# A helical minibinder against a 2'-5' RNA ligase superfamily protein

The target, a 2'-5' RNA ligase superfamily protein from Pseudonocardiaceae: MADALVCHFDDETESRLRELRKRLGEAGIDVPGERPGVTMARAGSIPAAARTALRGELELLSIPDLWLHTLGTLPGDERMLLLGAVVDTELLAVHSAVHDALAGKVKNPSAYYFPGAWIPYCALARGLDADQLARAFTALLPPEPVRAAVREISVVDTRTGDSEPLLAI

The starting binder, 66 residues long: MSEEDKKINKEYRFLVEVVKKAFELGNTTSLAFNIKMFKIMIKNGQLNEETTKKARELIKKWEAMQ

Backbone model:
Amino acid sequence: MADALVCHFDDETESRLRELRKRLGEAGIDVPGERPGVTMARAGSIPAAARTALRGELELLSIPDLWLHTLGTLPGDERMLLLGAVVDTELLAVHSAVHDALAGKVKNPSAYYFPGAWIPYCALARGLDADQLARAFTALLPPEPVRAAVREISVVDTRTGDSEPLLAI
Amino acid sequence: MSEEDKKINKEYRFLVEVVKKAFELGNTTSLAFNIKMFKIMIKNGQLNEETTKKARELIKKWEAMQ
């Protein structure tokens, strides 16, 4: 899936998250170079008409701070270290509005991001084997929650890193 | 069948389970959205035959409750 709708954060939050990635690097963990963020939707393609619909919807919303709280990992083929976001009704309302705007307008939407299935998180490292994941966890203990103010919501081409901002706060 | 097709088909089979759970929990907001998505995906030919049959059963169940 090439396109992702991603929440990016203020400078203080980004600095904090990049510092966590730096600590992982010091522990020998290969870390991603892309901006840290929380993905609300993914698809094979989010075309211009869908982006226009999203812009219209997003400018009507009040975007809550995210509370990146829980150090964790997800099941499945990609072993990653992540900070899980606390879910509340304000976050779910924004997420639901995003998916209402995208419905029927995107190519090959990822069902893992649909209402009822979504687990919000910020990835810290990806593609780890079991020993690397254990080291990555140990390097970040004790876990330190990050209160994250959203500054920008963008469509990111995950193959190239190209980004189109849809909302700036 | 490409690896990308296999992954997306697996995700859409997972979505069937998400909707079944939403019925069990009485989560009408999740049901309303995901039933709408099944209708769109069927119309656009995005589901394989097996998943389409399951999705149609869930749509029928939802509409009987309306």

The site runs from a target helix bearing Ser96, His99 and Asp100, past Ala103 and Gly104, into a mostly looped stretch from Asn108 to Ala117. The target's Met1 lies nearby. The binder faces this surface with its first two helices. All structures and binding outcomes here come from computation, not experiment. Each design is made from the current lead, the best so far, and compared with it.

## The nonpolar faces of helices 1 and 2

Phe14Asp/Leu15Phe is predicted to weaken binding sharply. In the starting binder, Phe14 lies against the target's Tyr112 and Ala117, and Leu15 against Ala111 and Phe114. The variant has no reliable pose. A carboxylate is a poor substitute for a ring on a nonpolar surface, though the added bulk at 15 may also contribute.

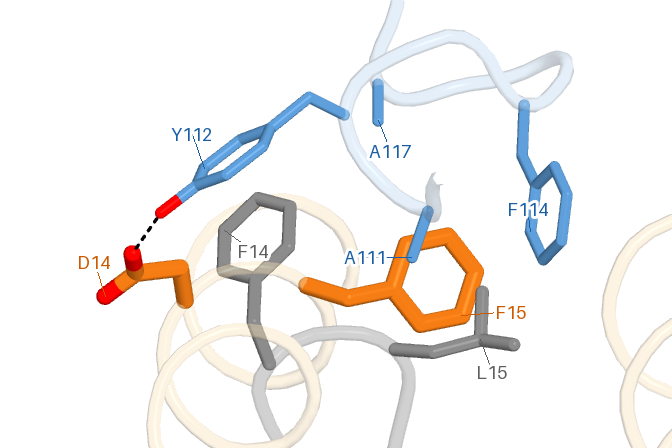
Phe14Asp/Leu15Phe near the target's Ala111, Tyr112, Phe114 and Ala117, with old side chains gray, new ones orange and target residues blue. Only one of the repeated predictions is pictured each time, with dashes for its possible hydrogen bonds; only those that persist from model to model count as bonds in the text.

With Phe14Tyr/Phe33Val, computed binding also goes far down. Tyr14 keeps the target's Tyr112 but loses Ala117. On helix 2, Phe33 spans the target's His99, Phe114 and Pro115, whereas valine reaches only Pro115. That shortened reach is a plausible cause, although the swaps are not separated.

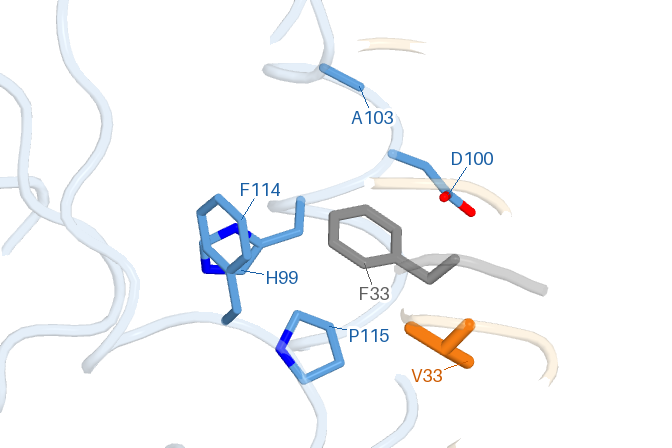
Phe33Val beside the target's His99, Phe114 and Pro115.

The modelled interaction gets weaker with Leu15Phe/Met37Phe. Phe15 retains leucine's partners and adds the target's Ala117. Phe37 retains methionine's partners, Ala103 and Phe114, and spreads onto His99 and Pro115. Meanwhile the binder's Phe33 leaves its patch for Ser96. The new ring at 37 seems to displace it, which new contacts from the binder's Met41 and Gln46 do not make up for.

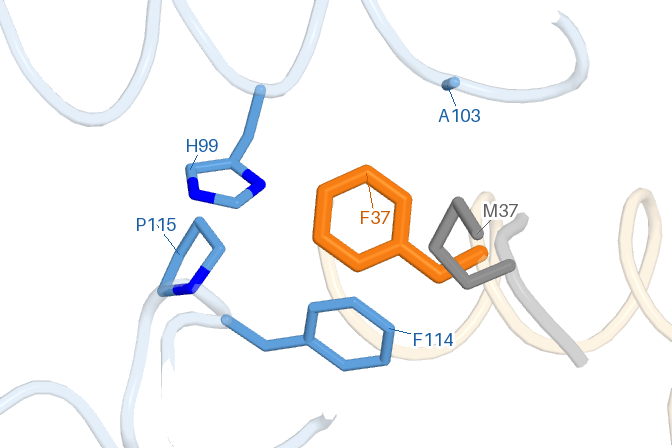
Met37Phe among the target's His99, Ala103, Phe114 and Pro115.

## The edges of the interface

Ser30Ala/Ile40Leu brings a large drop in computed binding. Binder Ser30 only grazes the target's Pro115 and Gly116, while Ile40 rests on Ala103 and Gly104. The swaps remove a hydroxyl and move a branch point, yet the model can no longer place the binder with confidence. The old contacts do not explain so large an effect.

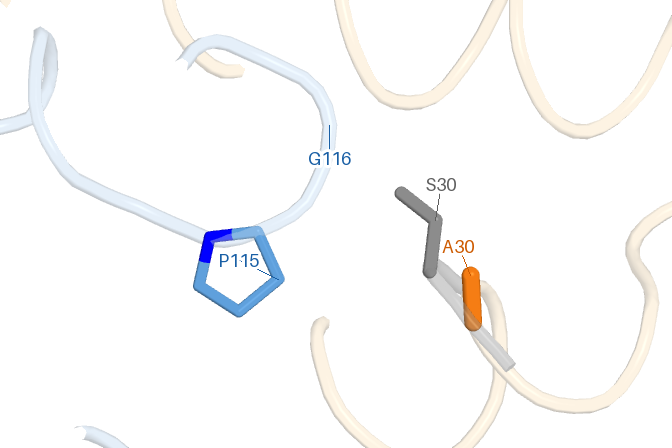
Ser30Ala, overlaid on the earlier pose, near the target's Pro115 and Gly116.

For Glu11Leu/Gln46Thr, the modelled interaction is much weaker, and the pose is uncertain. Binder Glu11 hydrogen-bonds to the target's Ser110 and the backbone of Ala111, and lies against Tyr112. Leucine cannot make those bonds, which probably matters more than shortening Gln46, a loop residue that merely brushes the target's Val106, Asn108 and Pro109.

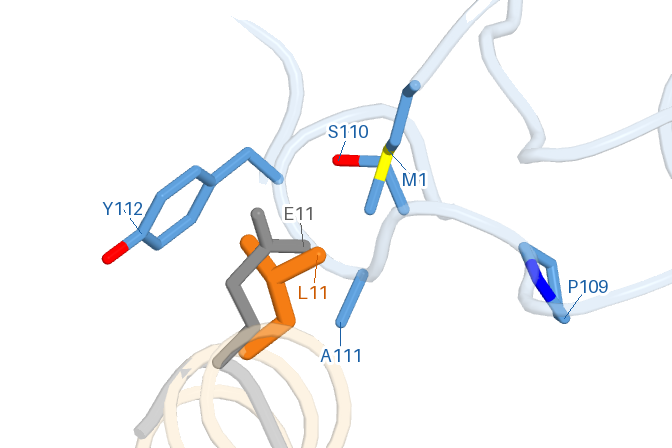
Glu11Leu, set onto the earlier pose, beside the target's Ser110, Ala111 and Tyr112.

Thr29Lys/Glu63Asp is predicted to strengthen binding, and this design becomes the current lead. Neither original residue holds a steady contact with the target. The longer Lys29 just reaches the target's Ser96, Asp63 on helix 3 stays out of contact, and the binder's Met41 now settles against Phe114. A subtle change in seating could be responsible, but neither swap can be credited alone. Both are carried forward.

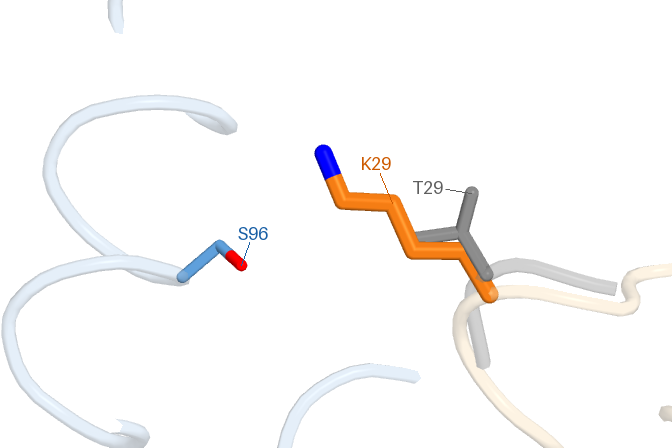
Thr29Lys and the target's Ser96.

## Helix 1 and its neighbors

Computed binding falls steeply with Tyr12Phe/Arg13Lys. Binder Tyr12 hydrogen-bonds to the backbone of the target's Pro109 and leans on Ala111. Here Phe12 holds no steady contact, and the binder's Glu11 loses its bond to the Ala111 backbone. Position 13 is off the interface with either side chain. Helix 1 appears to sit less well in this combination, though the hydroxyl's share in that is unclear.

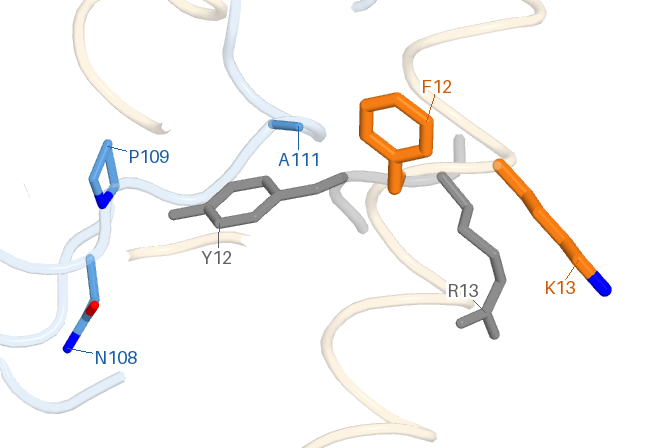
Tyr12Phe/Arg13Lys with the target's Asn108, Pro109 and Ala111.

Phe14His/Asn27Asp leaves computed binding about the same, so the current lead stays. His14 still meets the target's Tyr112 but gives up Ala117, and loop position 27 makes no steady contact before or after. A smaller, more polar ring seems sufficient at 14. Since Tyr14 had the same contact pattern, this also points toward Phe33Val as the costlier swap in that earlier pair.

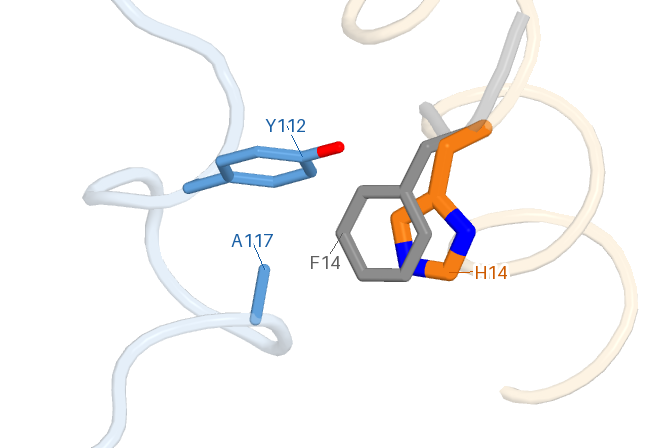
Phe14His beside the target's Tyr112 and Ala117.

Tyr12Leu/Phe33Leu makes the modelled interaction far weaker. The binder gives up the ring that meets the target's Pro109 and Ala111 along with the one covering His99, Phe114 and Pro115, and no dependable pose remains. Leucine is nonpolar, but it may lack the broad, flat surface these spots favor.

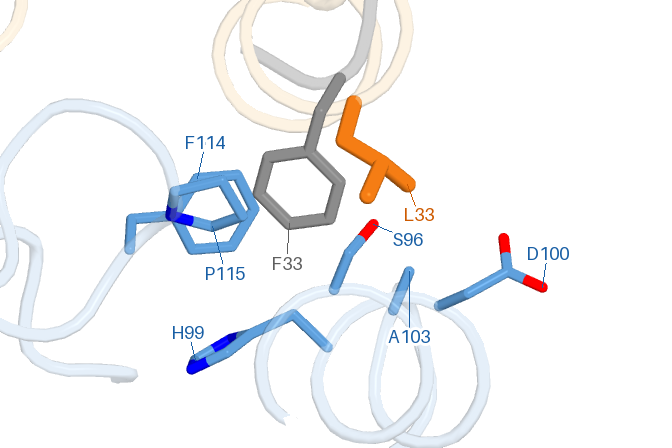
Phe33Leu near the target's His99, Phe114 and Pro115.

For Asp5Asn/Asn27Asp, the prediction is much weaker binding, without a trustworthy pose. Neither binder position steadily touches the target in the current lead, so contacts offer no explanation. Asn27Asp was tolerated alongside His14, which casts some suspicion on Asp5Asn. An acidic residue near a helix's amino terminus can stabilize it, but that is conjecture here.

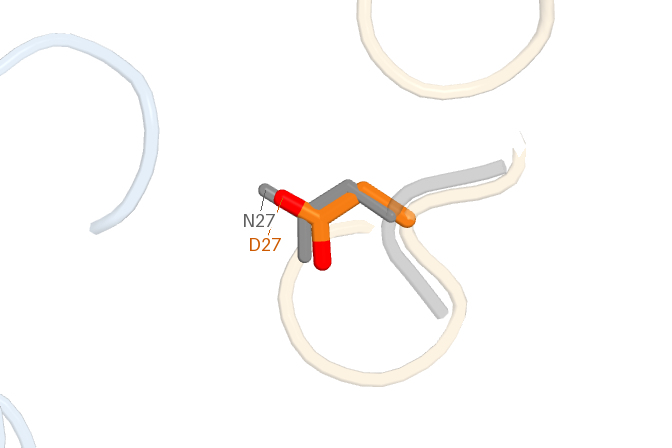
Asn27Asp, superimposed on the earlier pose, with no target residue close enough to draw.

## Around the target's Phe114, Pro115 and Gly116

Val18Ile/Met37Leu sends computed binding a long way down. Binder Val18 fits against the target's Gly116 and Ala117, whereas the larger isoleucine only skims Gly116. Leu37 keeps methionine's contacts with Ala103 and Phe114, but the binder's Phe14 loses Ala117 and Met41 loses Phe114. Glycine lets a partner come right up to the backbone, so an extra methyl group at 18 may hold the helix away.

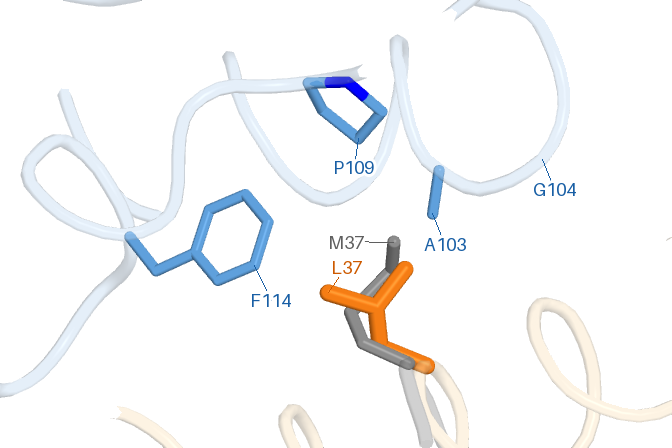
Met37Leu near the target's Ala103, Gly104, Pro109 and Phe114.

The modelled interaction gets much weaker with Glu11Ile/Asn34Tyr, and the binder finds no convincing placement. Isoleucine cannot reproduce Glu11's hydrogen bonds to the target's Ser110 and Ala111. Tyrosine puts a large ring where Asn34 bonds to the backbone of the target's Pro115. Each helix thus loses a polar anchor, and either loss could account for the result.

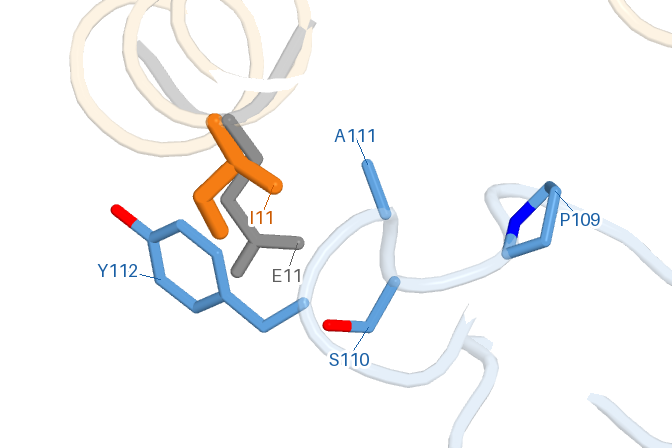
Glu11Ile, placed on the earlier pose, by the target's Pro109, Ser110, Ala111 and Tyr112.

Asn34Arg/Ala64Glu is likewise predicted to weaken binding greatly, leaving the pose unresolved. Binder Ala64, on helix 3, has no steady target contact, so position 34 is the likelier cause. Arginine can donate hydrogen bonds, but it is probably too long to meet the target's Pro115 carbonyl as asparagine does.

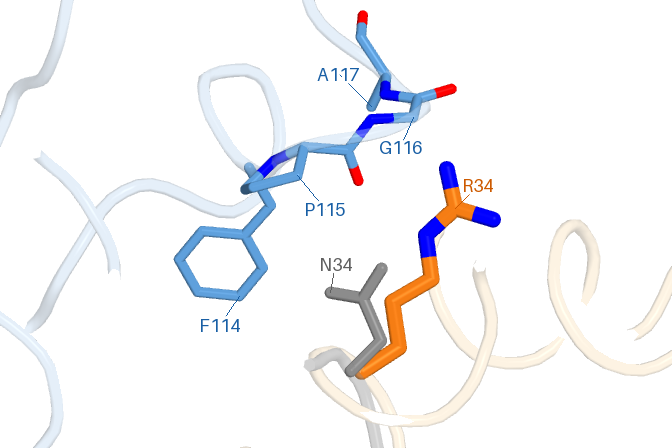
Asn34Arg beside the target's Phe114, Pro115, Gly116 and Ala117.

With Glu4Gln/Leu15Arg, computed binding drops heavily and no reliable pose emerges. Binder Glu4 has only a glancing contact with the target's Met1, while Leu15 sits on Ala111 and Phe114. Burying a charged guanidinium against those nonpolar side chains should be costly, making Leu15Arg the stronger suspect.

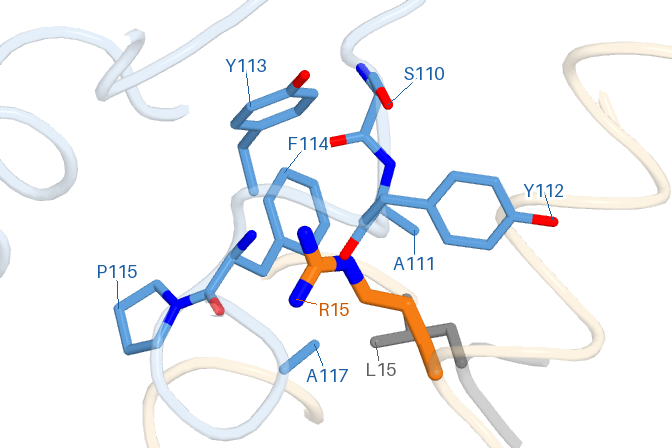
Leu15Arg, overlaid on the earlier pose, among the target's Ala111, Tyr112, Phe114 and Ala117.

Tyr12Phe/Asn34Leu gives a far weaker modelled interaction. Phe12 again makes no steady contact where tyrosine met the target's Pro109 and Ala111. Leu34 touches the target's Phe114 but forfeits the hydrogen bond to Pro115. Leucine is close to asparagine in size, which suggests that the amide matters, although the swap at 12 clouds the comparison.

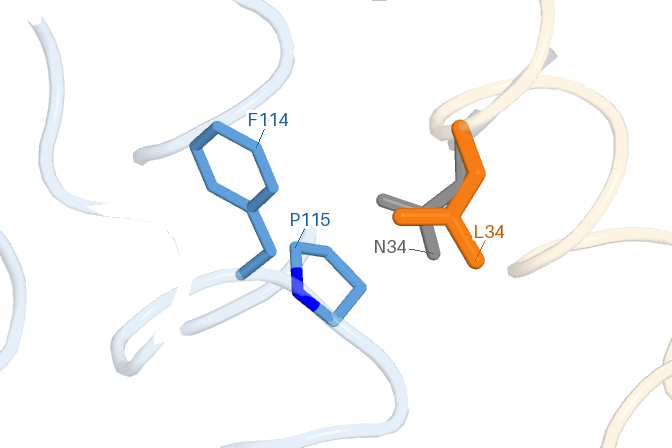
Asn34Leu next to the target's Phe114 and Pro115.

Predicted binding weakens markedly for Ile8Arg/Asn34Phe. Binder Ile8 lightly touches the target's Asn108, Pro109 and Ser110, and arginine lies more firmly against Asn108 alone. Phe34 trades the Pro115 hydrogen bond for contact with Phe114 and Gly116, while the binder's Val18 loses Gly116. The ring appears to intrude on valine's space, and its packing seems a poor exchange for the backbone bond.

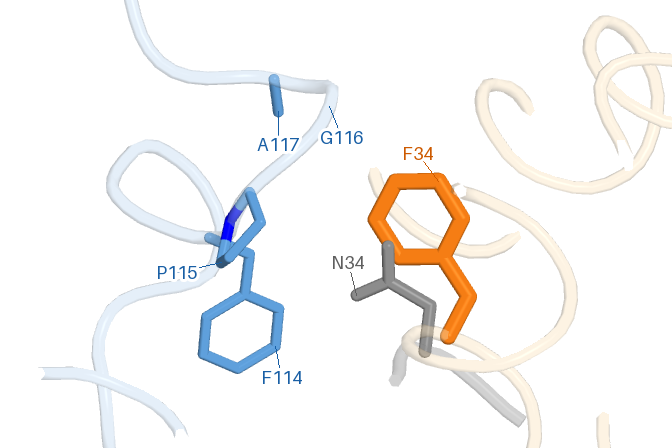
Asn34Phe against the target's Phe114, Pro115, Gly116 and Ala117.

Under Val18Gly/Phe33Leu, computed binding goes down sharply. Gly18 has no side chain to offer the target's Gly116 and Ala117, and glycine also tends to destabilize helices. Leu33 keeps only Pro115, as Val33 did, and the binder's Phe14 slips off Ala117. Thinner packing on both helices is the likely reason.

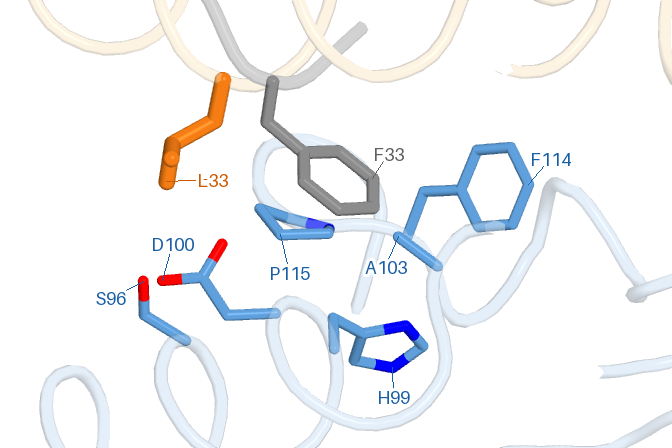
Phe33Leu with the target's His99, Phe114 and Pro115.

## Helix 1 near the target's Met1 and Asn108

With Lys7Ile/Tyr12Phe, the modelled interaction gets stronger, and both swaps enter the current lead. Lys7 had no steady contact, and Ile7 just brushes the target's Met1. Phe12 gives up the hydrogen bond to Pro109 but this time nestles against Ala111 and Phe114. The binder's Glu4 gains a hydrogen bond to Asn108, and Met41 moves from Phe114 to Pro109, while Phe14 loses Ala117 and Ile40 loses Gly104.

Tyr12Phe appeared in much poorer designs with Arg13Lys and with Asn34Leu, so its effect seems to depend on its companions. Ile7 may help helix 1 settle where the ring can pack, but that swap was never tried alone.

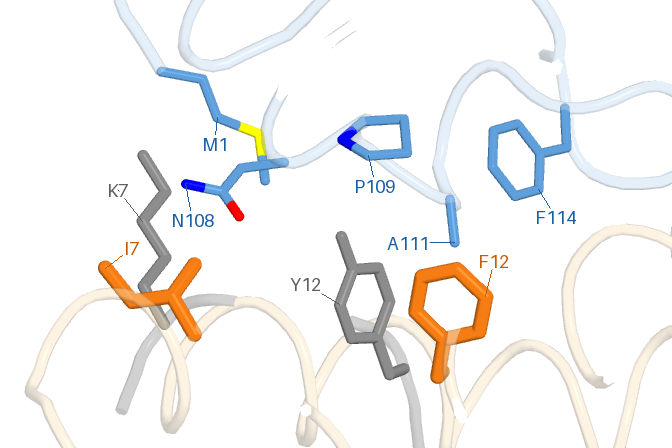
Lys7Ile/Tyr12Phe with the target's Met1, Asn108, Pro109, Ala111 and Phe114.

## The complex as a whole

That last design is the best overall. It carries Lys7Ile/Tyr12Phe/Thr29Lys/Glu63Asp, has a confidently modelled interface, and is predicted to bind far more strongly than the starting binder.

Its sequence: MSEEDKIINKEFRFLVEVVKKAFELGNTKSLAFNIKMFKIMIKNGQLNEETTKKARELIKKWDAMQ

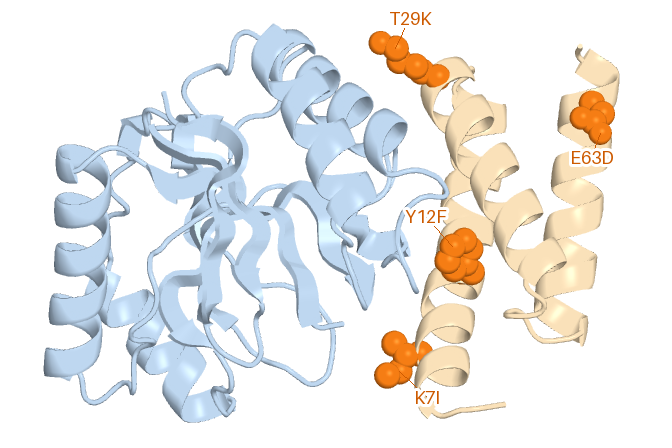
The whole final complex, with the target pale blue, the binder pale orange and the side chains that differ from the start as orange spheres.

## What this target wants

The predictions favor a closely fitted nonpolar surface around the target's Phe114. On the binder, that means phenylalanine at 33 to span His99, Phe114 and Pro115, leucine at 15, flexible methionine at 37, and compact valine at 18 against Gly116 and Ala117. Position 14 suits a ring facing Tyr112, either phenylalanine or histidine. Position 12 also suits an aromatic: tyrosine bonded to the Pro109 backbone or, in the design with Ile7, phenylalanine against Ala111 and Phe114.

They also favor keeping the binder's polar anchors, Glu11 for the target's Ser110 and Ala111 backbone, and Asn34 for the Pro115 backbone. Every design replacing either has much weaker computed binding. At the edge, Glu4 and Gln46 hydrogen-bond to the target's Asn108 in the final model.

The changes to avoid are charge at 14 or 15, an aliphatic residue at 11 or 33, a larger or absent side chain at 18, and a ring at 37 that crowds Phe33. Swaps came in pairs, so these preferences are inferences. The predicted gains come from pairs that include a peripheral swap and leave Glu11, Leu15, Val18, Phe33, Asn34 and Met37 in place.